Client: A methionine on one strand of my target, a transporter, lies against both CDR2 and CDR3 of my nanobody.

The target sequence, possibly just one domain: MKPVKYLMLSLLGMSLHVSAQTTVDDAWVRATVPGQPSSGAFMRITSTTDSKLLSVTSPVAKNVQIHQMKMENDVMSMGPVQAVALPAGKTVVLQPEGYHVMLIDLNGQIKEGDTVPLTLTVEDATGTKETLDVQATARSLNGMPMHHKDKHGNDAMHDHGAMHDHGAMH

The starting binder: QLQLVESGGGLVQAGGSMRLSCAASGFTDIFAAGWHRQAPGKQRELVAKIFFGFGFYDDSVKGRFTISRDNTKNTVYLQMNSLKVEDTAVYYCAALDWSGGGSDQYWGQGTQVTVSS

How do they meet?

Consultant: That is the target's Met76, numbering each chain sequentially rather than by an antibody scheme. The binder's Lys49, Leu96 and Gln105 rest against it, while its Phe52 covers a target patch around Phe42, His100 and Met102. All structures and binding outcomes here are computed, not measured.

Client: In the first round, is the binder with A33L, G53Q and G101S expected to keep, gain or lose binding?

Consultant: It is likely to lose a great deal. The original small residues only graze the target, at Met76, Arg30, Leu141 and Pro80. The variant cannot be placed reliably, so crowding is only a guess.

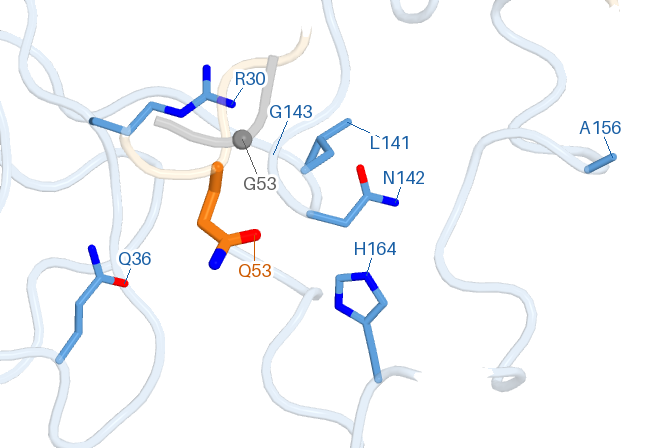
G53Q near target Arg30 and Leu141, with the old side chain gray, the new one orange and target residues blue. Each close-up shows one of several predicted models, with close polar atoms joined by dashes; some don't hold up in repeat predictions, and the text doesn't count them.

Client: Is the swap W98Y likely to hurt the interaction?

Consultant: No, it is predicted to stay about the same. In CDR3, tryptophan leans on target Ile104. Tyrosine keeps that, reaches target Met78 and Met102, and hydrogen-bonds to Gln65 and His67. The extra contacts bring no clear benefit, so the starting design remains the running best.

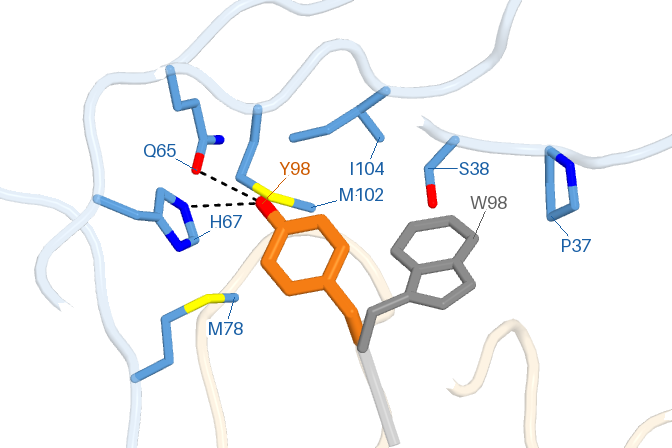
W98Y among target Gln65, His67 and Ile104.

Client: Assume G55H, G102V and S103W are introduced. Is binding predicted to drop?

Consultant: Yes, it is predicted to drop. Both glycines have little target contact, while binder Ser103 shares a backbone hydrogen bond with target Met78. Every swap adds bulk, but there is no dependable pose to show which matters.

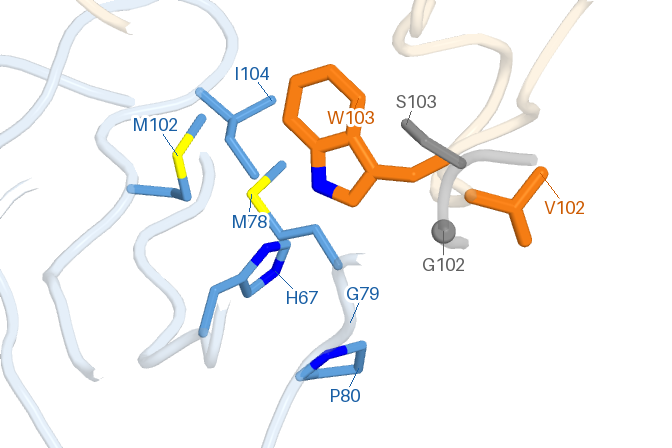
S103W and G102V beside target Met78, Gly79 and Pro80.

Client: Would the nanobody bind better or worse after G34L?

Consultant: Better, by prediction. This CDR1 glycine hardly reaches target Met76, whereas leucine packs against it as the pose adjusts. A nonpolar side chain plausibly fills spare room beside the greasy methionine. G34L joins the running best.

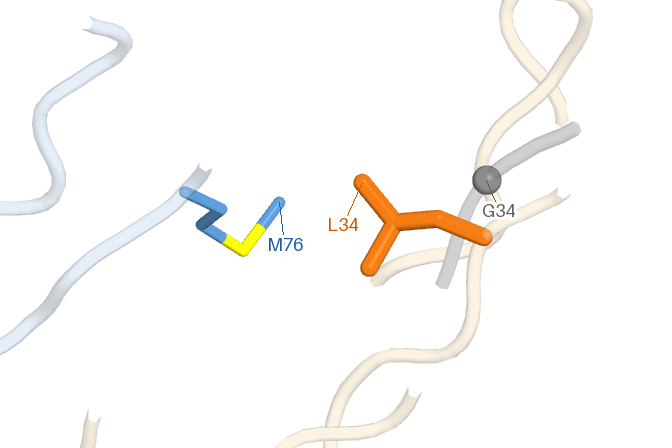
G34L beside target Met76.

Client: Will the target be bound less tightly after T28A, D29E and F52L?

Consultant: No, about equally tightly in the model, and the swaps are not kept. Binder position 28 loses only a faint touch, and Glu29 preserves aspartate's contact with target Pro37 and hydrogen bond to Ser38. Binder Leu52 retains the backbone bond to target Arg30 but loses the ring's packing. The contacts don't explain why that costs so little.

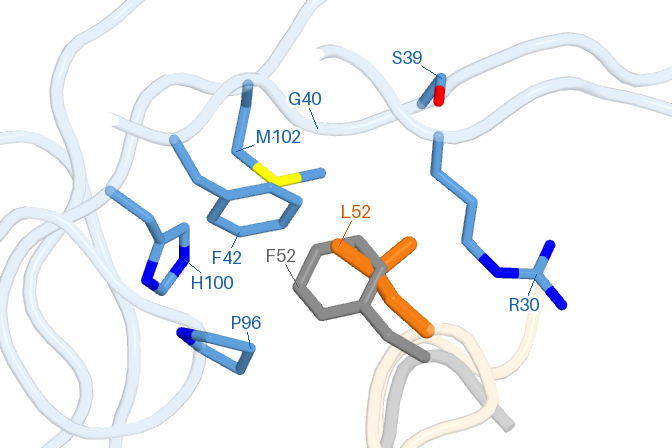
F52L near target Arg30, Phe42 and His100.

Client: What is expected of a round combining F51Y, F52S and G55Y?

Consultant: A large predicted loss of binding. In CDR2, Tyr51 trades target Met78 and His100 for Met76, Ser52 gives up both the packing and the bond to target Arg30, and Tyr55 merely brushes target Met146. Binder Asp29 also loses its contacts, suggesting that the combination unseats neighbouring loops.

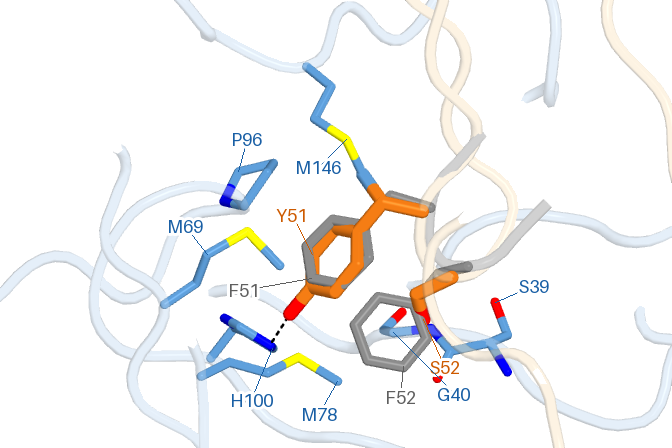
F52S and F51Y near target Met69, Pro96 and His100, with the old binder laid onto the new pose.

Client: Is S103M likely to harm the interaction?

Consultant: Yes, predicted binding weakens. Methionine keeps the backbone bond to target Met78 and adds packing there, but the pose moves and binder Asp29 loses its hydrogen bond to target Ser38. The local gain may not repay that disturbance.

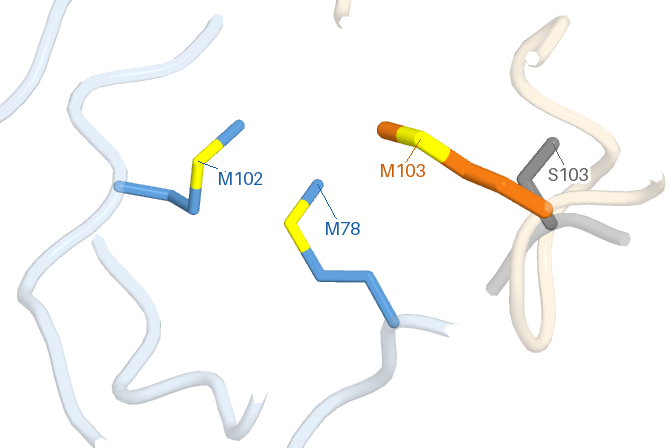
S103M with target Met78 and Met102.

Client: Suppose F52S, W98F and G102I go in. Does predicted binding fall?

Consultant: Yes, it falls in the model. Binder Ser52 holds only target Pro96, Phe98 moves onto target Met78 and Met102, and Ile102 makes no more contact than glycine. The backbone bond from framework Leu46 to target Asp74 also goes. No single swap can be blamed.

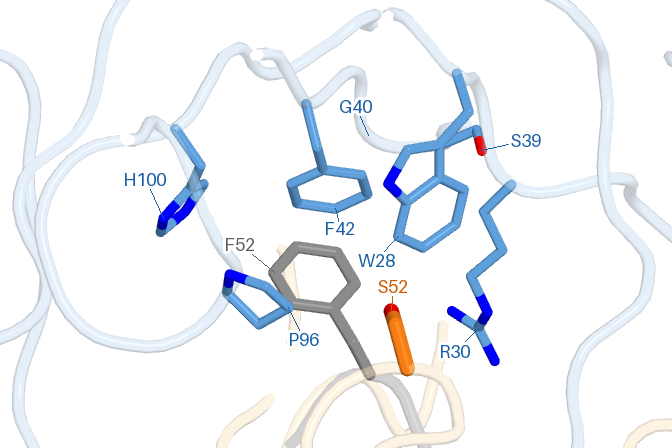
F52S near target Arg30, Phe42 and Pro96.

Client: Better or worse binding with G101L?

Consultant: Worse, the prediction says. Either residue only skims target Pro80, so leucine finds no pocket. The pose shifts, with small gains and losses elsewhere that don't clearly explain the result.

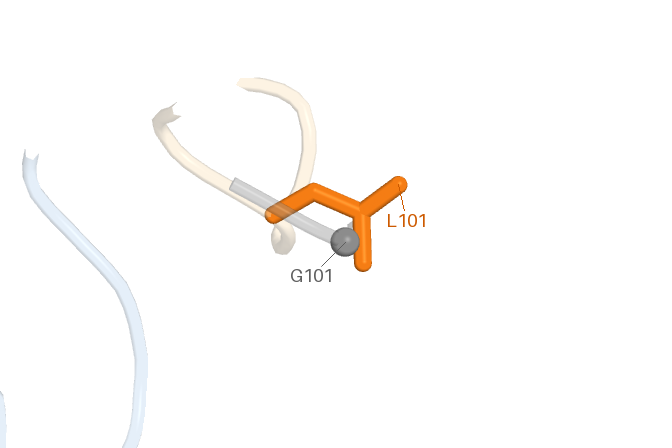
G101L, with the old binder laid onto the new pose and no target residue close enough to draw.

Client: Will the hold be looser after F52Y, W98S and Q105L?

Consultant: Yes, it is predicted to be far looser, with no trustworthy pose. Possible causes are a hydroxyl added near target Phe42, a ring removed from beside target Ile104, and the loss of binder Gln105's amide, which hydrogen-bonds to the target's Met76 backbone.

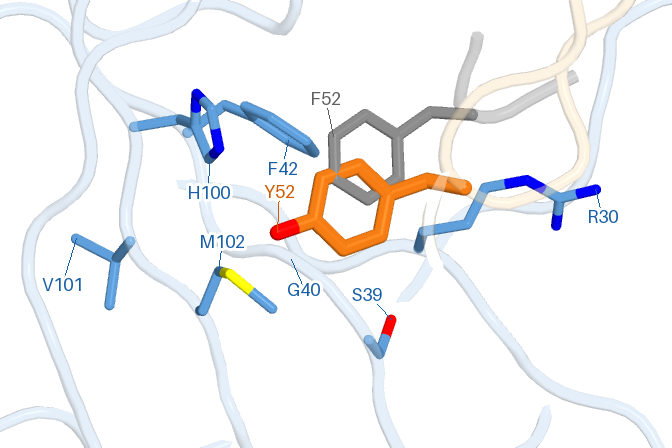
F52Y near target Phe42, His100 and Met102.

Client: Should Y57F keep, gain or lose binding?

Consultant: It is expected to keep it. Binder Tyr57 scarcely meets target His164, and phenylalanine has no lasting contact, so the hydroxyl seems to matter little. The running best is unchanged.

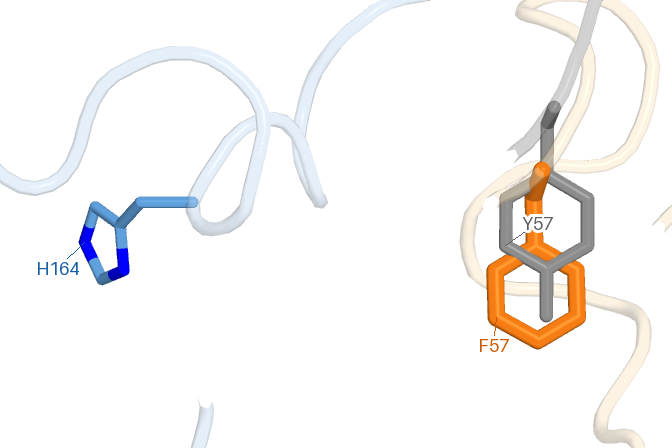
Y57F near target His164.

Client: Would L96W hurt the interaction?

Consultant: Yes, badly, according to the prediction. This CDR3 leucine sits against target Met76 and Ser77, while tryptophan touches Met76 and Met78. Framework His36 and Leu46 lose their hydrogen bonds to target Asp74, and binder Gln105 leaves target Val75. The big ring probably pries the binder off that stretch.

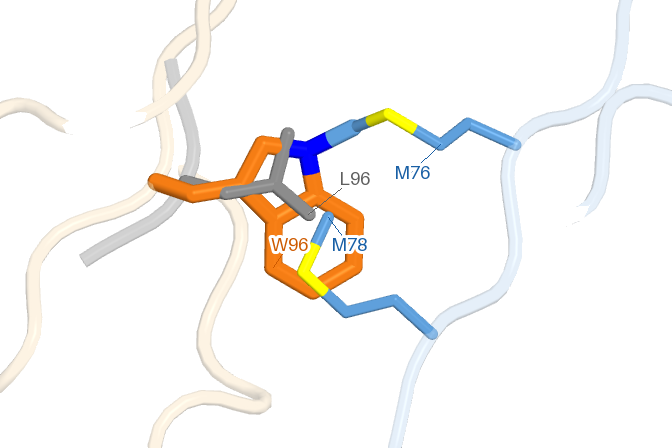
L96W by target Met76 and Met78, with the old binder laid onto the new pose.

Client: Assume a round of F31W, W98L and S103K. Is a drop predicted?

Consultant: Yes, predicted binding drops steeply. Binder position 31 moves from target Met78 to Ser39 and Met102, and position 98 leaves target Gln65, His67 and Ile104 for Met78. Binder Lys103 also touches Met78, but without serine's backbone bond. Their effects can't be separated.

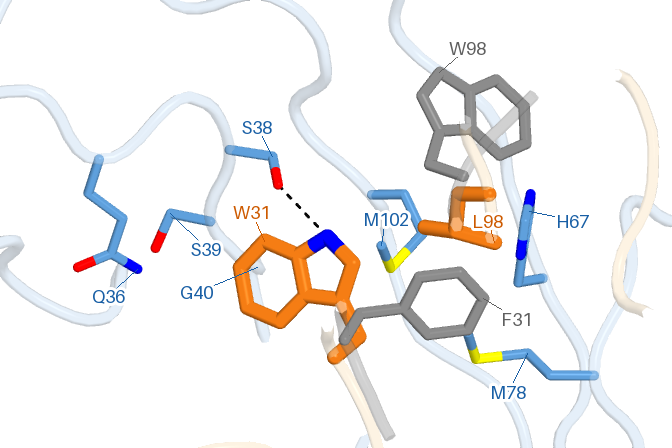
F31W and W98L among target Ser39, Met78 and Met102.

Client: Would it bind better or worse after K49L, F56N and S103L?

Consultant: Much worse, as modelled. Binder Leu49 still touches target Met76 but, being uncharged, cannot replace lysine's salt bridge to target Glu97. Binder Asn56 loses the ring's contact with that glutamate, and Leu103 loses the backbone bond to target Met78. Any of these could contribute.

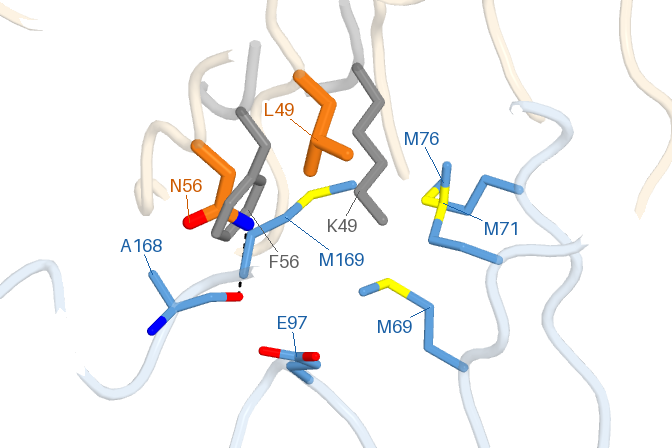
K49L and F56N near target Met76 and Glu97.

Client: Will the target be held less tightly after G53E?

Consultant: Yes, far less tightly in the prediction. Where glycine just brushes target Leu141, glutamate forms a salt bridge with target Arg30. However, the binder's neighbouring Phe52 loses its backbone bond to Arg30 and its contact with target Phe42, and Leu46 loses its bond to target Asp74. This turn seems to need glycine's smallness or flexibility more than a charge pair.

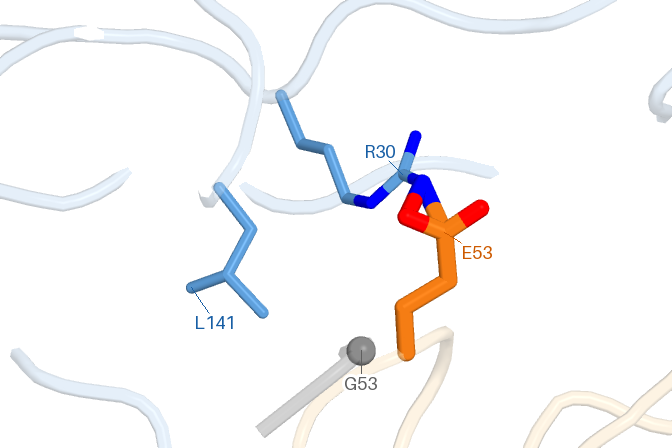
G53E beside target Arg30 and Leu141.

Client: Is the F54K variant expected to keep, gain or lose binding?

Consultant: It is expected to lose binding. The CDR2 ring lies against target Trp28, Pro96, Leu141 and Met144, and lysine retains only Met144. A charged, flexible chain is probably a poor match for that nonpolar surface.

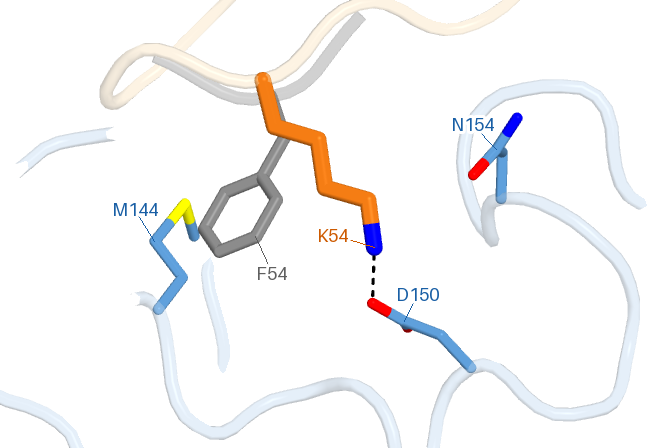
F54K near target Met144, Asp150 and Asn154, with the old binder laid onto the new pose.

Client: Are G53A, F56M and Q105N likely to hurt?

Consultant: Yes, modelled binding suffers. Binder Ala53 adds only glancing contacts, and Met56 nearly lets go of target Glu97. The shorter Asn105 bonds to the target backbone at Asp74 instead of Met76, while framework His36 and Leu46 lose their bonds to Asp74. That rearrangement may be part of the cost.

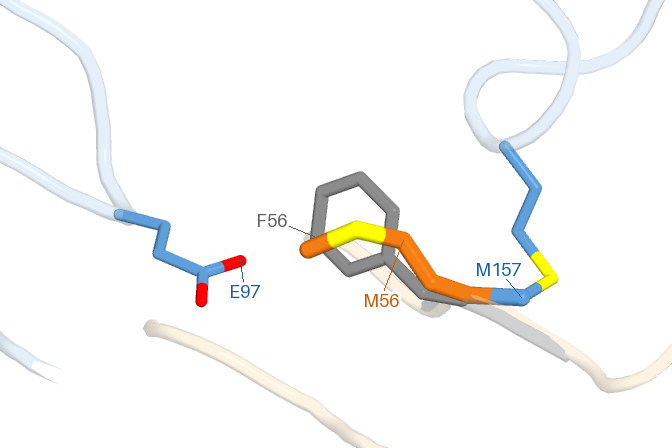
F56M near target Glu97 and Met157, with the old binder laid onto the new pose.

Client: Suppose F31V, F56Y and W98L are introduced. Is binding predicted to drop?

Consultant: No, it's predicted to rise greatly, and this becomes the running best. The binder's smaller Val31 and Leu98 still touch target Met78 and Ile104, respectively. Tyr56 keeps target Glu97 and adds Lys149, Asp150, Lys151 and Gly153, while binder Leu46, Lys49 and Asp58 also engage Lys151. A hydroxyl-bearing ring plausibly suits that polar stretch, but the credit belongs to the swaps together.

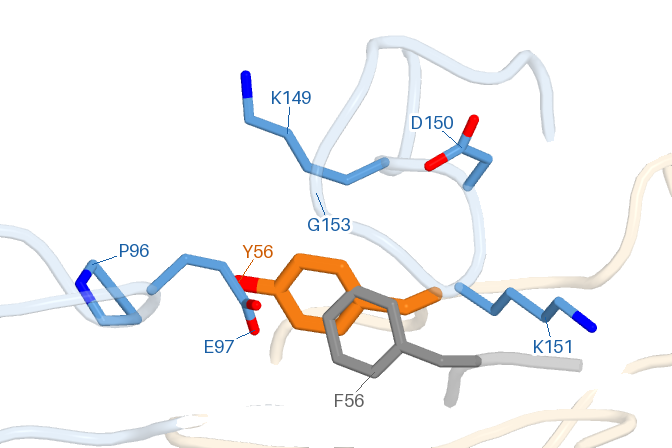
F56Y among target Glu97, Lys149, Asp150 and Lys151.

Client: Which design is best overall?

Consultant: That one, carrying F31V, G34L, F56Y and W98L. It is predicted to bind far better than the start, with a confidently modelled interface.

Its sequence: QLQLVESGGGLVQAGGSMRLSCAASGFTDIVAALWHRQAPGKQRELVAKIFFGFGYYDDSVKGRFTISRDNTKNTVYLQMNSLKVEDTAVYYCAALDLSGGGSDQYWGQGTQVTVSS

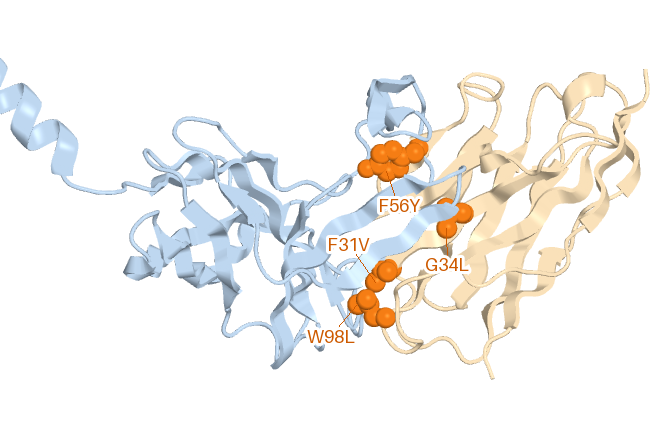
The whole final complex, with the target pale blue, the binder pale orange and side chains that differ from the start as orange spheres.

Client: So what does this target want from a binder?

Consultant: The predictions favor medium-sized nonpolar side chains against target Met76, namely binder Leu34 and Leu96, alongside hydrogen bonds from binder His36, Leu46 and Gln105 to target Asp74 and Met76. In CDR2, they favor Phe54 on the nonpolar patch and glycine at 53. The best design also keeps binder Lys49 paired with target Glu97, and rings at binder positions 51 and 52, although Leu52 is tolerated in one combination. Binder Tyr56, reaching toward target Lys151, is favored together with the smaller Val31 and Leu98.

They disfavor, in the binder, tryptophan at 96, lysine at 54, glutamate at 53, leucine at 101 and larger residues at 103. A new contact, even a salt bridge, tends not to pay when existing hydrogen bonds are lost with it.